# Variants of a minibinder against rice membrane-anchored ubiquitin-fold protein 2

The binder covers a β-sheet face and adjoining loops of membrane-anchored ubiquitin-fold protein 2 from Oryza sativa subsp. japonica, where charged side chains border a small hydrophobic patch. The starting design, a helical 75-residue minibinder, meets this surface through helices 2 and 3. All structures and effects on binding are computational predictions, not measurements.

Target sequence: MASGGGGGGGMEAVEVRFRLDDGSDIGPSMHDQATTVTALKEFVLARWPQGKEIAPRTVNDVTIINAGQVLENNRTLAESRNLAAESPEGPITMHVVVRRSRPERRVKQPPKARPPERIGCGC

Starting design: SMAAHRRVFILFRELLKKYSKKEVYRMYRRIRKKLSEEEEDLFLRLHSLFDTLVEKGRKKKFLRYFKKQEKIYVQ

A model of the two together, with the target as the first chain:
């Protein structure tokens, strides 16, 4: 305790609201402060509303931003909070952005930049 | 980069003059194809801070922050 455990050991759940780019929300929901950013992204992915124009396929397609800071996968919710910017009432609002892939990039890039070994052997 | 910051802060400034918080986000969605990846990232981070501070009743704090950043990047 004297070694600073109280400052980083807050395990109480906090309420988070994930705001999408159309103004709709996922949550609010309670999350342990030890929850990783990766797990938060998995939570968002699992609860993505149906019928949205853009939907993430994997954790890598999800970016979470809190008070202007992009959250890093290896950090916890506790490490990602901005206490100075948080509302004294209500959930923490975080913003969620889905990575857009260009159709050309998903379909055409690999053959020219990185040919497979078997194809490149002159067969 | 300084050029990407300049463009984003100019864009955000113009949107703030004309549009509500929700309309700024909607206008971003319409123009994002014209932004580089870096410009898009900067815009989204700036909007996140704006939305967060407005929800806290601290819009004036955001505007003071924004004006300081404009002096750095839009000069």
């Amino acid at each position: 305790m004297a070694s600073g455990g109280g400052g980083g050991g807050g395990m109480e759940a906090v309420e988070v609201r994930f705001r999408l780019d159309d103004g709709s929300d996922i949550g609010p929901s309670m999350h342990d402060q030890a929850t990783t950013v990766t797990a938060l992204k998995e939570f968002v992915l699992a609860r993505w509303p149906q019928g949205k124009e853009i939907a993430p396929r994997t954790v890598n397609d999800v970016t979470i931003i809190n008070a202007g800071q992009v959250l890093e996968n290896n950090r916890t919710l506790a490490e990602s909070r901005n206490l100075a910017a948080e509302s004294p009432e209500g959930p923490i609002t975080m913003h969620v952005v889905v990575r857009r892939s260009r159709p050309e990039r998903r379909v055409k890039q690999p053959p020219k930049a990185r040919p497979p070994e078997r194809i490149g052997c002159g067969c | 980069s300084m050029a990407a910051h300049r463009r984003v802060f100019i864009l955000f400034r113009e949107l703030l003059k004309k549009y509500s918080k929700k309309e700024v986000y909607r206008m971003y969605r319409r123009i994002r194809k014209k932004l580089s990846e870096e410009e898009e990232d900067l815009f989204l981070r700036l909007h996140s801070l704006f939305d967060t501070l407005v929800e806290k009743g601290r819009k004036k704090k955001f505007l003071r922050y924004f004006k300081k950043q404009e002096k750095i990047y839009v000069q």

Each step mutates the parent, meaning the best binder so far. Residues belong to the binder unless identified as the target's.

## The flanking loops and central sheet

Step 1 combines Y28K in helix 2 with K56Q in helix 3. Y28 has no stable contact, while K56 lies against the target's A84–S87 loop and hydrogen-bonds to its backbone. Relative to the parent, the variant is predicted to bind far better, and both mutations are carried forward. K28 forms a salt bridge with target D21, and Q56 hydrogen-bonds to the backbone of target A85. The new charge pair plausibly helps, although neither mutation is tested alone.

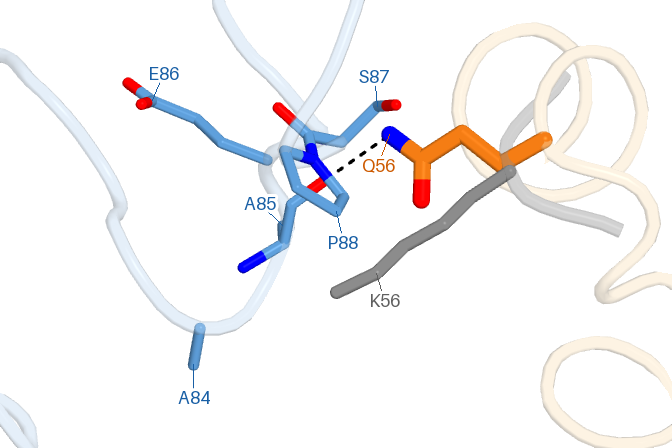
K56Q beside target A84–P88, with the old side chain gray, the new one orange and target residues blue. Only one of the repeated predictions is pictured each time, with dashes for its possible hydrogen bonds; the text follows the consensus of the predictions, so the two can differ.

Step 2 introduces L44D and R45N in helix 3. L44 rests on target V97, while R45 contacts target I65, G68 and V70. The predicted interaction becomes far weaker, and the parent is retained. The variant cannot be placed reliably, so its contacts are unknown. A carboxylate facing the hydrophobic patch may be costly, but the two effects cannot be separated.

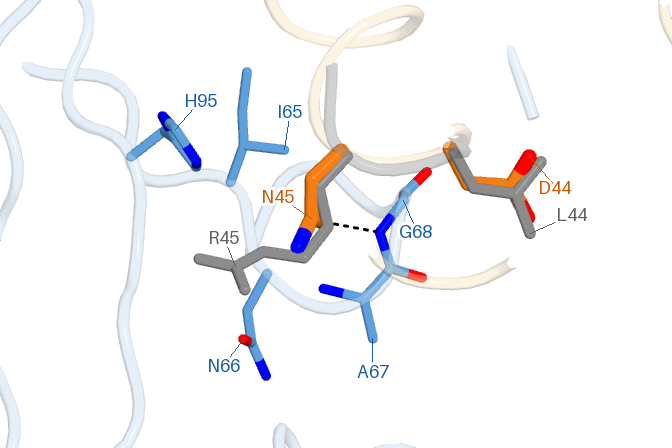
L44D and R45N near target I65–G68 and H95, with the old binder superposed on the new pose.

Step 3 pairs A4D, at a loop position with no stable contact, with R45V, which removes the arginine's hydrogen bond to the target G68 backbone. With both made, recognition is expected to improve slightly, and the variant becomes the parent. The binder shifts, V45 lies against target G68 and P110, and E40 and D41 form salt bridges with target R99. These contacts may underlie the gain, as D4 makes none that persist.

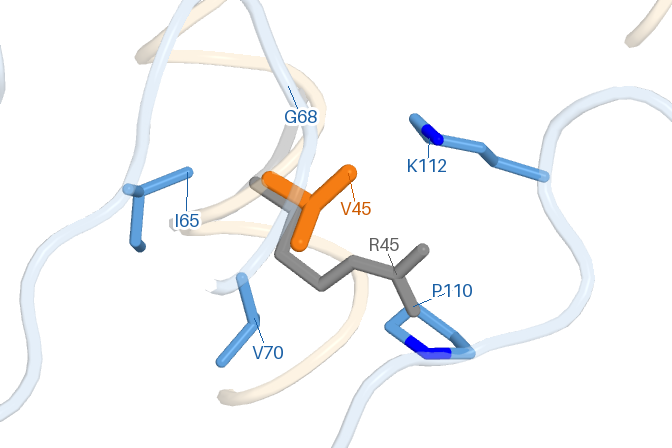
R45V near target I65, G68, V70 and P110, with the old binder superposed on the new pose.

Step 4 applies V45R alone, replacing the valine that touches target G68 and P110. Predicted affinity is close to that of the parent, which is retained. Arginine regains its hydrogen bond to target G68, but the binder moves and the salt bridges to target R99 disappear, suggesting an even trade in this background.

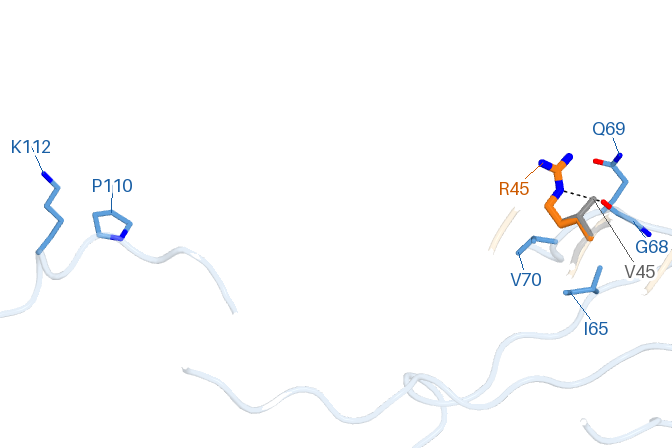
V45R with target I65, G68, V70 and P110.

## The two ends of helix 3

Step 5 combines H5K in helix 1 with D41M. H5 has no regular partner, whereas D41 pairs with target R99 and touches target V107 and K108. The variant is expected to bind about as well as the parent and is set aside. K5 remains unengaged, and M41 meets target T63, V70 and A113 in a shifted pose. Nonpolar contact may compensate for the lost salt bridge.

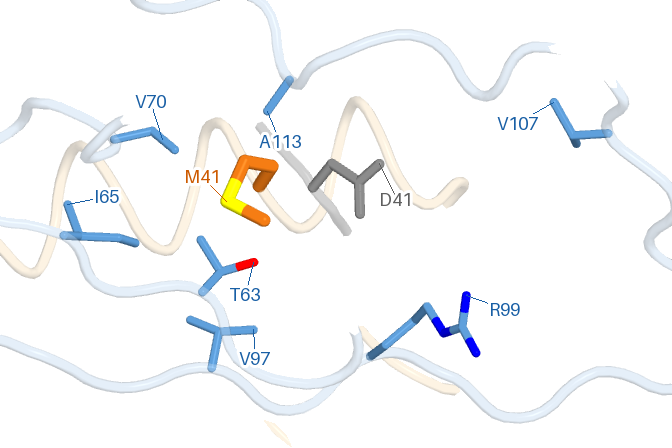
D41M among target T63, V70, R99, V107 and A113.

Step 6, Q56A, removes the amide that hydrogen-bonds to the target A85 backbone. The modelled interaction is neither stronger nor weaker, and glutamine stays. Alanine still touches target S87, so the hydrogen bond appears dispensable.

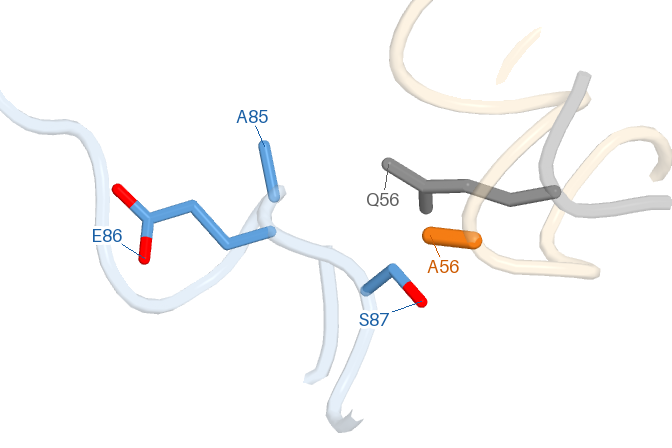
Q56A beside target A85, E86 and S87.

## The target's C-terminal tail and nearby loops

Step 7 places Q69M in helix 4, where glutamine only grazes target K112 and A113. With this mutation, recognition is predicted to improve, and M69 is carried forward. Methionine settles against target A113, while L53 and R58 gain contact with target I119, and R32 with target D21. A flexible nonpolar side chain probably suits the alanine's methyl group better than an amide does.

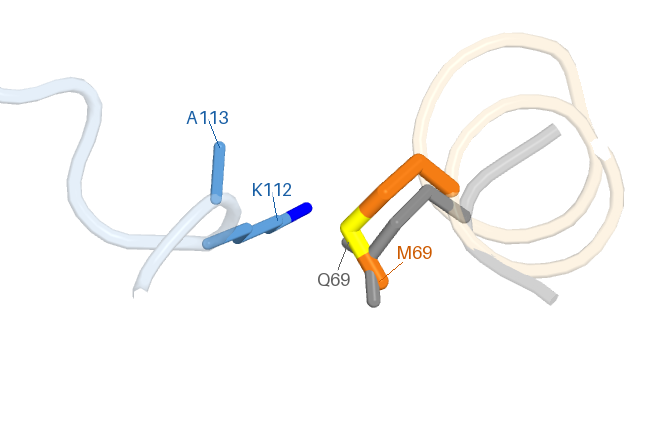
Q69M beside target K112 and A113.

Step 8 combines K21R in helix 2 with V45R. K21 sits near the similarly charged target R19, and V45 touches target G68 and P110. Computed affinity is slightly lower than the parent's, so neither is kept. R21 hydrogen-bonds to the target G23 backbone but remains near target R19. R45 contacts target I65, G68 and V70 as the binder shifts. Losing the contact with target P110 and the bridge from E40 to target R99 may outweigh these gains.

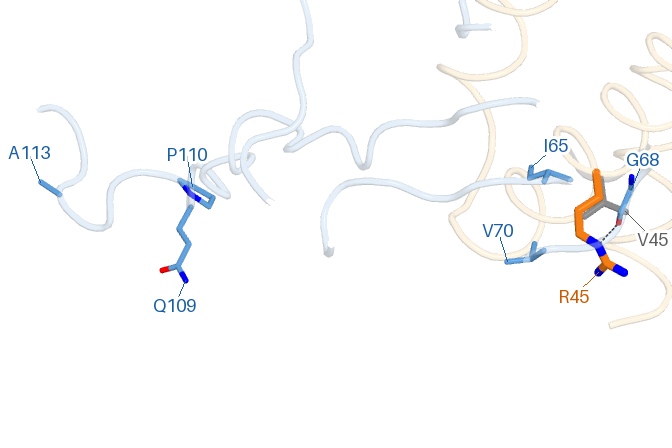
V45R among target I65, G68, V70, P110 and A113.

Step 9 joins L42I to V45R, changing two helix 3 residues that rest on target P110. The variant is predicted to bind worse than the parent and is discarded. I42 has no lasting contact, and in the altered pose R45 approaches target R114. Lost packing against the proline and repulsion between the arginines could both contribute.

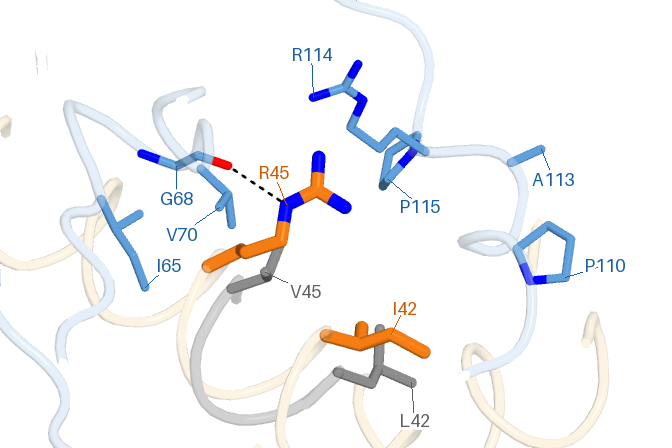
L42I and V45R with target G68, V70, P110 and R114.

Step 10 combines R6K, at a helix 1 position lacking stable contacts, with Q56A, which again removes the hydrogen bond to target A85. The computed interaction is about as strong as before, and the parent stands. K6 finds no partner, A56 touches target S87, and T52 and L53 now meet target A85. This loop again seems not to require the glutamine.

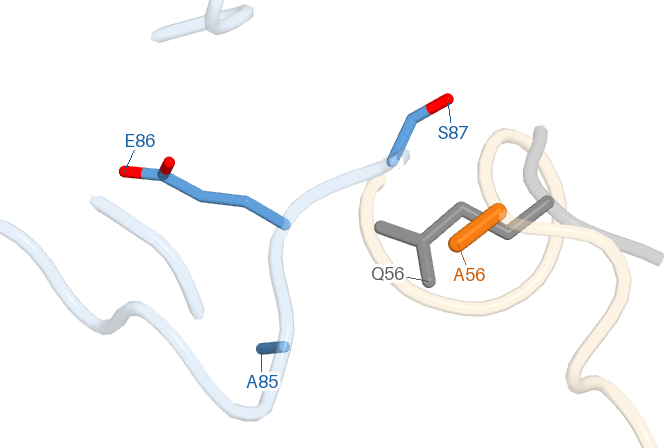
Q56A next to target A85–S87.

Step 11 makes V45R alone, replacing the valine against target G68 and P110 in a parent that now carries M69. Recognition is expected to deteriorate, so valine stays. R45 hydrogen-bonds to the backbone of target G68, P116 and E117 but lies near target R114, and the displaced binder loses the bridges from E40 and D41 to target R99. Because the same mutation is neutral in step 4, its cost may depend on how the target's tail lies against the binder.

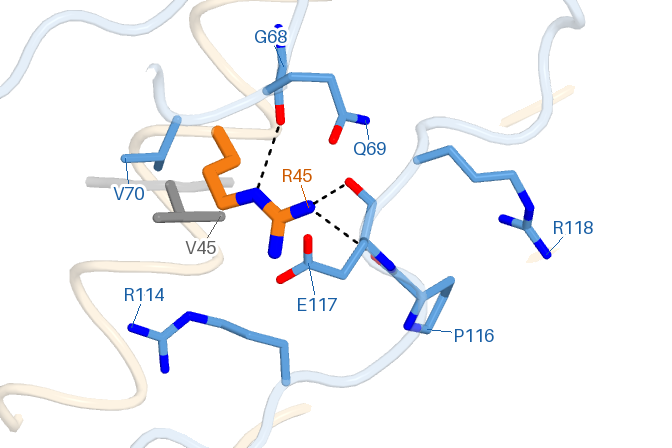
V45R with target G68, V70, R114, P116 and E117.

## The sheet-facing side of helix 3

Step 12, D51Y, replaces an aspartate that forms a salt bridge with target R19 and a hydrogen bond with target H95. The variant's modelled affinity is close to the parent's, and it is not adopted. Tyrosine hydrogen-bonds to target R17 and lies against target T93 and H95, while Y25 gains hydrogen bonds to target R19 and H95. This rearranged network apparently offsets the missing charge.

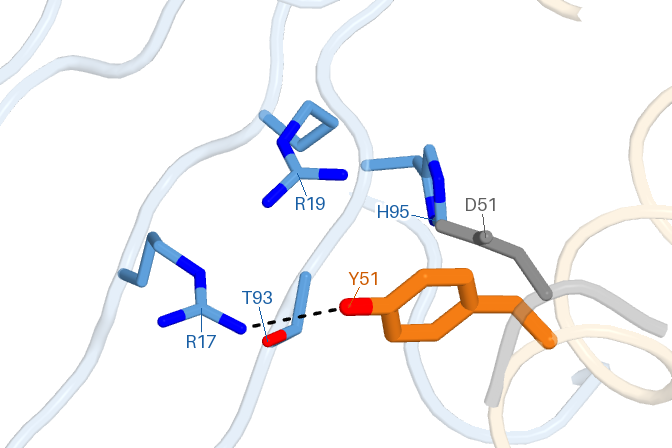
D51Y among target R17, R19, T93 and H95.

Step 13, E40D, shortens a side chain paired with target R99. The variant is expected to bind much the same, and glutamate is retained. Aspartate preserves the salt bridge, suggesting that either length reaches the arginine.

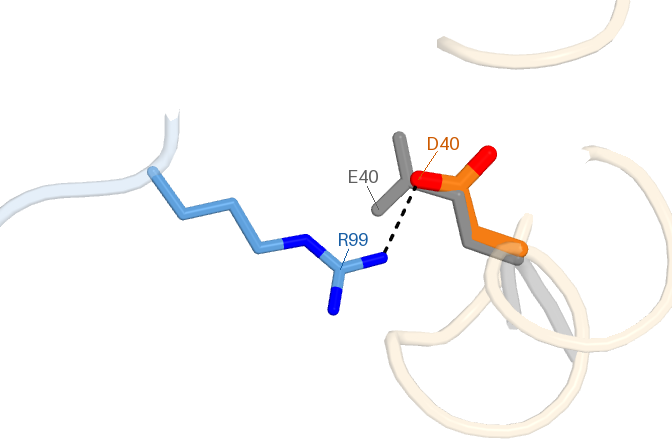
E40D beside target R99.

Step 14, V45N, puts a small polar amide where valine touches target G68 and P110. The predicted interaction is weaker, and the mutation is dropped. Asparagine contacts target G68 and P111, and E40 loses its bridge to target R99. Since a small neutral residue also fares worse in this parent, valine's nonpolar character probably matters alongside size and charge.

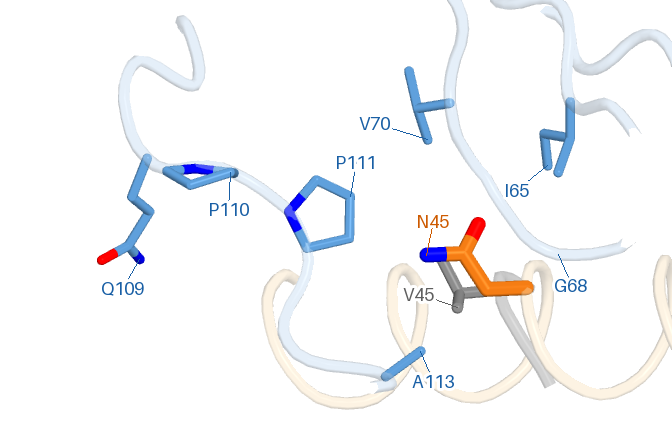
V45N with target G68, V70, P110 and P111.

## The whole interface

The best design is the step 7 variant, carrying A4D, Y28K, R45V, K56Q and Q69M. It is predicted to bind far better than the start, with a confidently modelled interface.

Final design: SMADHRRVFILFRELLKKYSKKEVYRMKRRIRKKLSEEEEDLFLVLHSLFDTLVEQGRKKKFLRYFKKMEKIYVQ

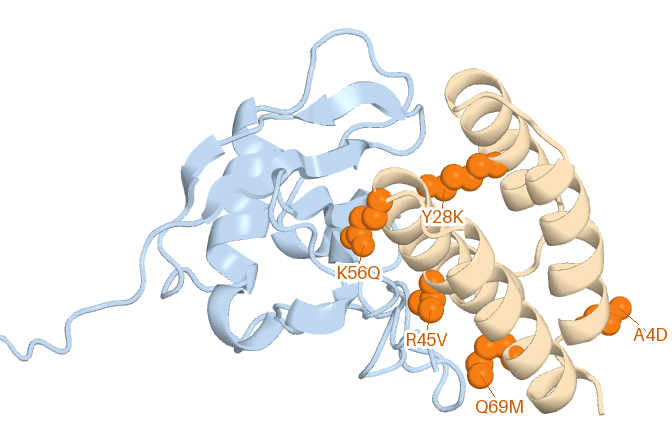
The final complex, with the target pale blue, the binder pale orange and side chains that differ from the start as orange spheres.

The predictions favor a binder whose helix 3 lays compact or nonpolar side chains across the center of the site: L44 on target V97, V45 on target G68 and P110, and S48 hydrogen-bonded to the backbone of target A67 and G68. Acidic residues flank this core, with E40 and D41 facing target R99 and E55 facing target R17 and R19. Methionine is favored over glutamine at position 69, against target A113. Lysine at 28, opposite target D21, belongs to the pair with the largest predicted gain.

The models tolerate aspartate at 40, methionine at 41 (tested with H5K), tyrosine at 51 and alanine at 56. They disfavor arginine or asparagine at 45 in the design carrying M69 and, most strongly, the polar combination of D44 and N45 at the hydrophobic patch.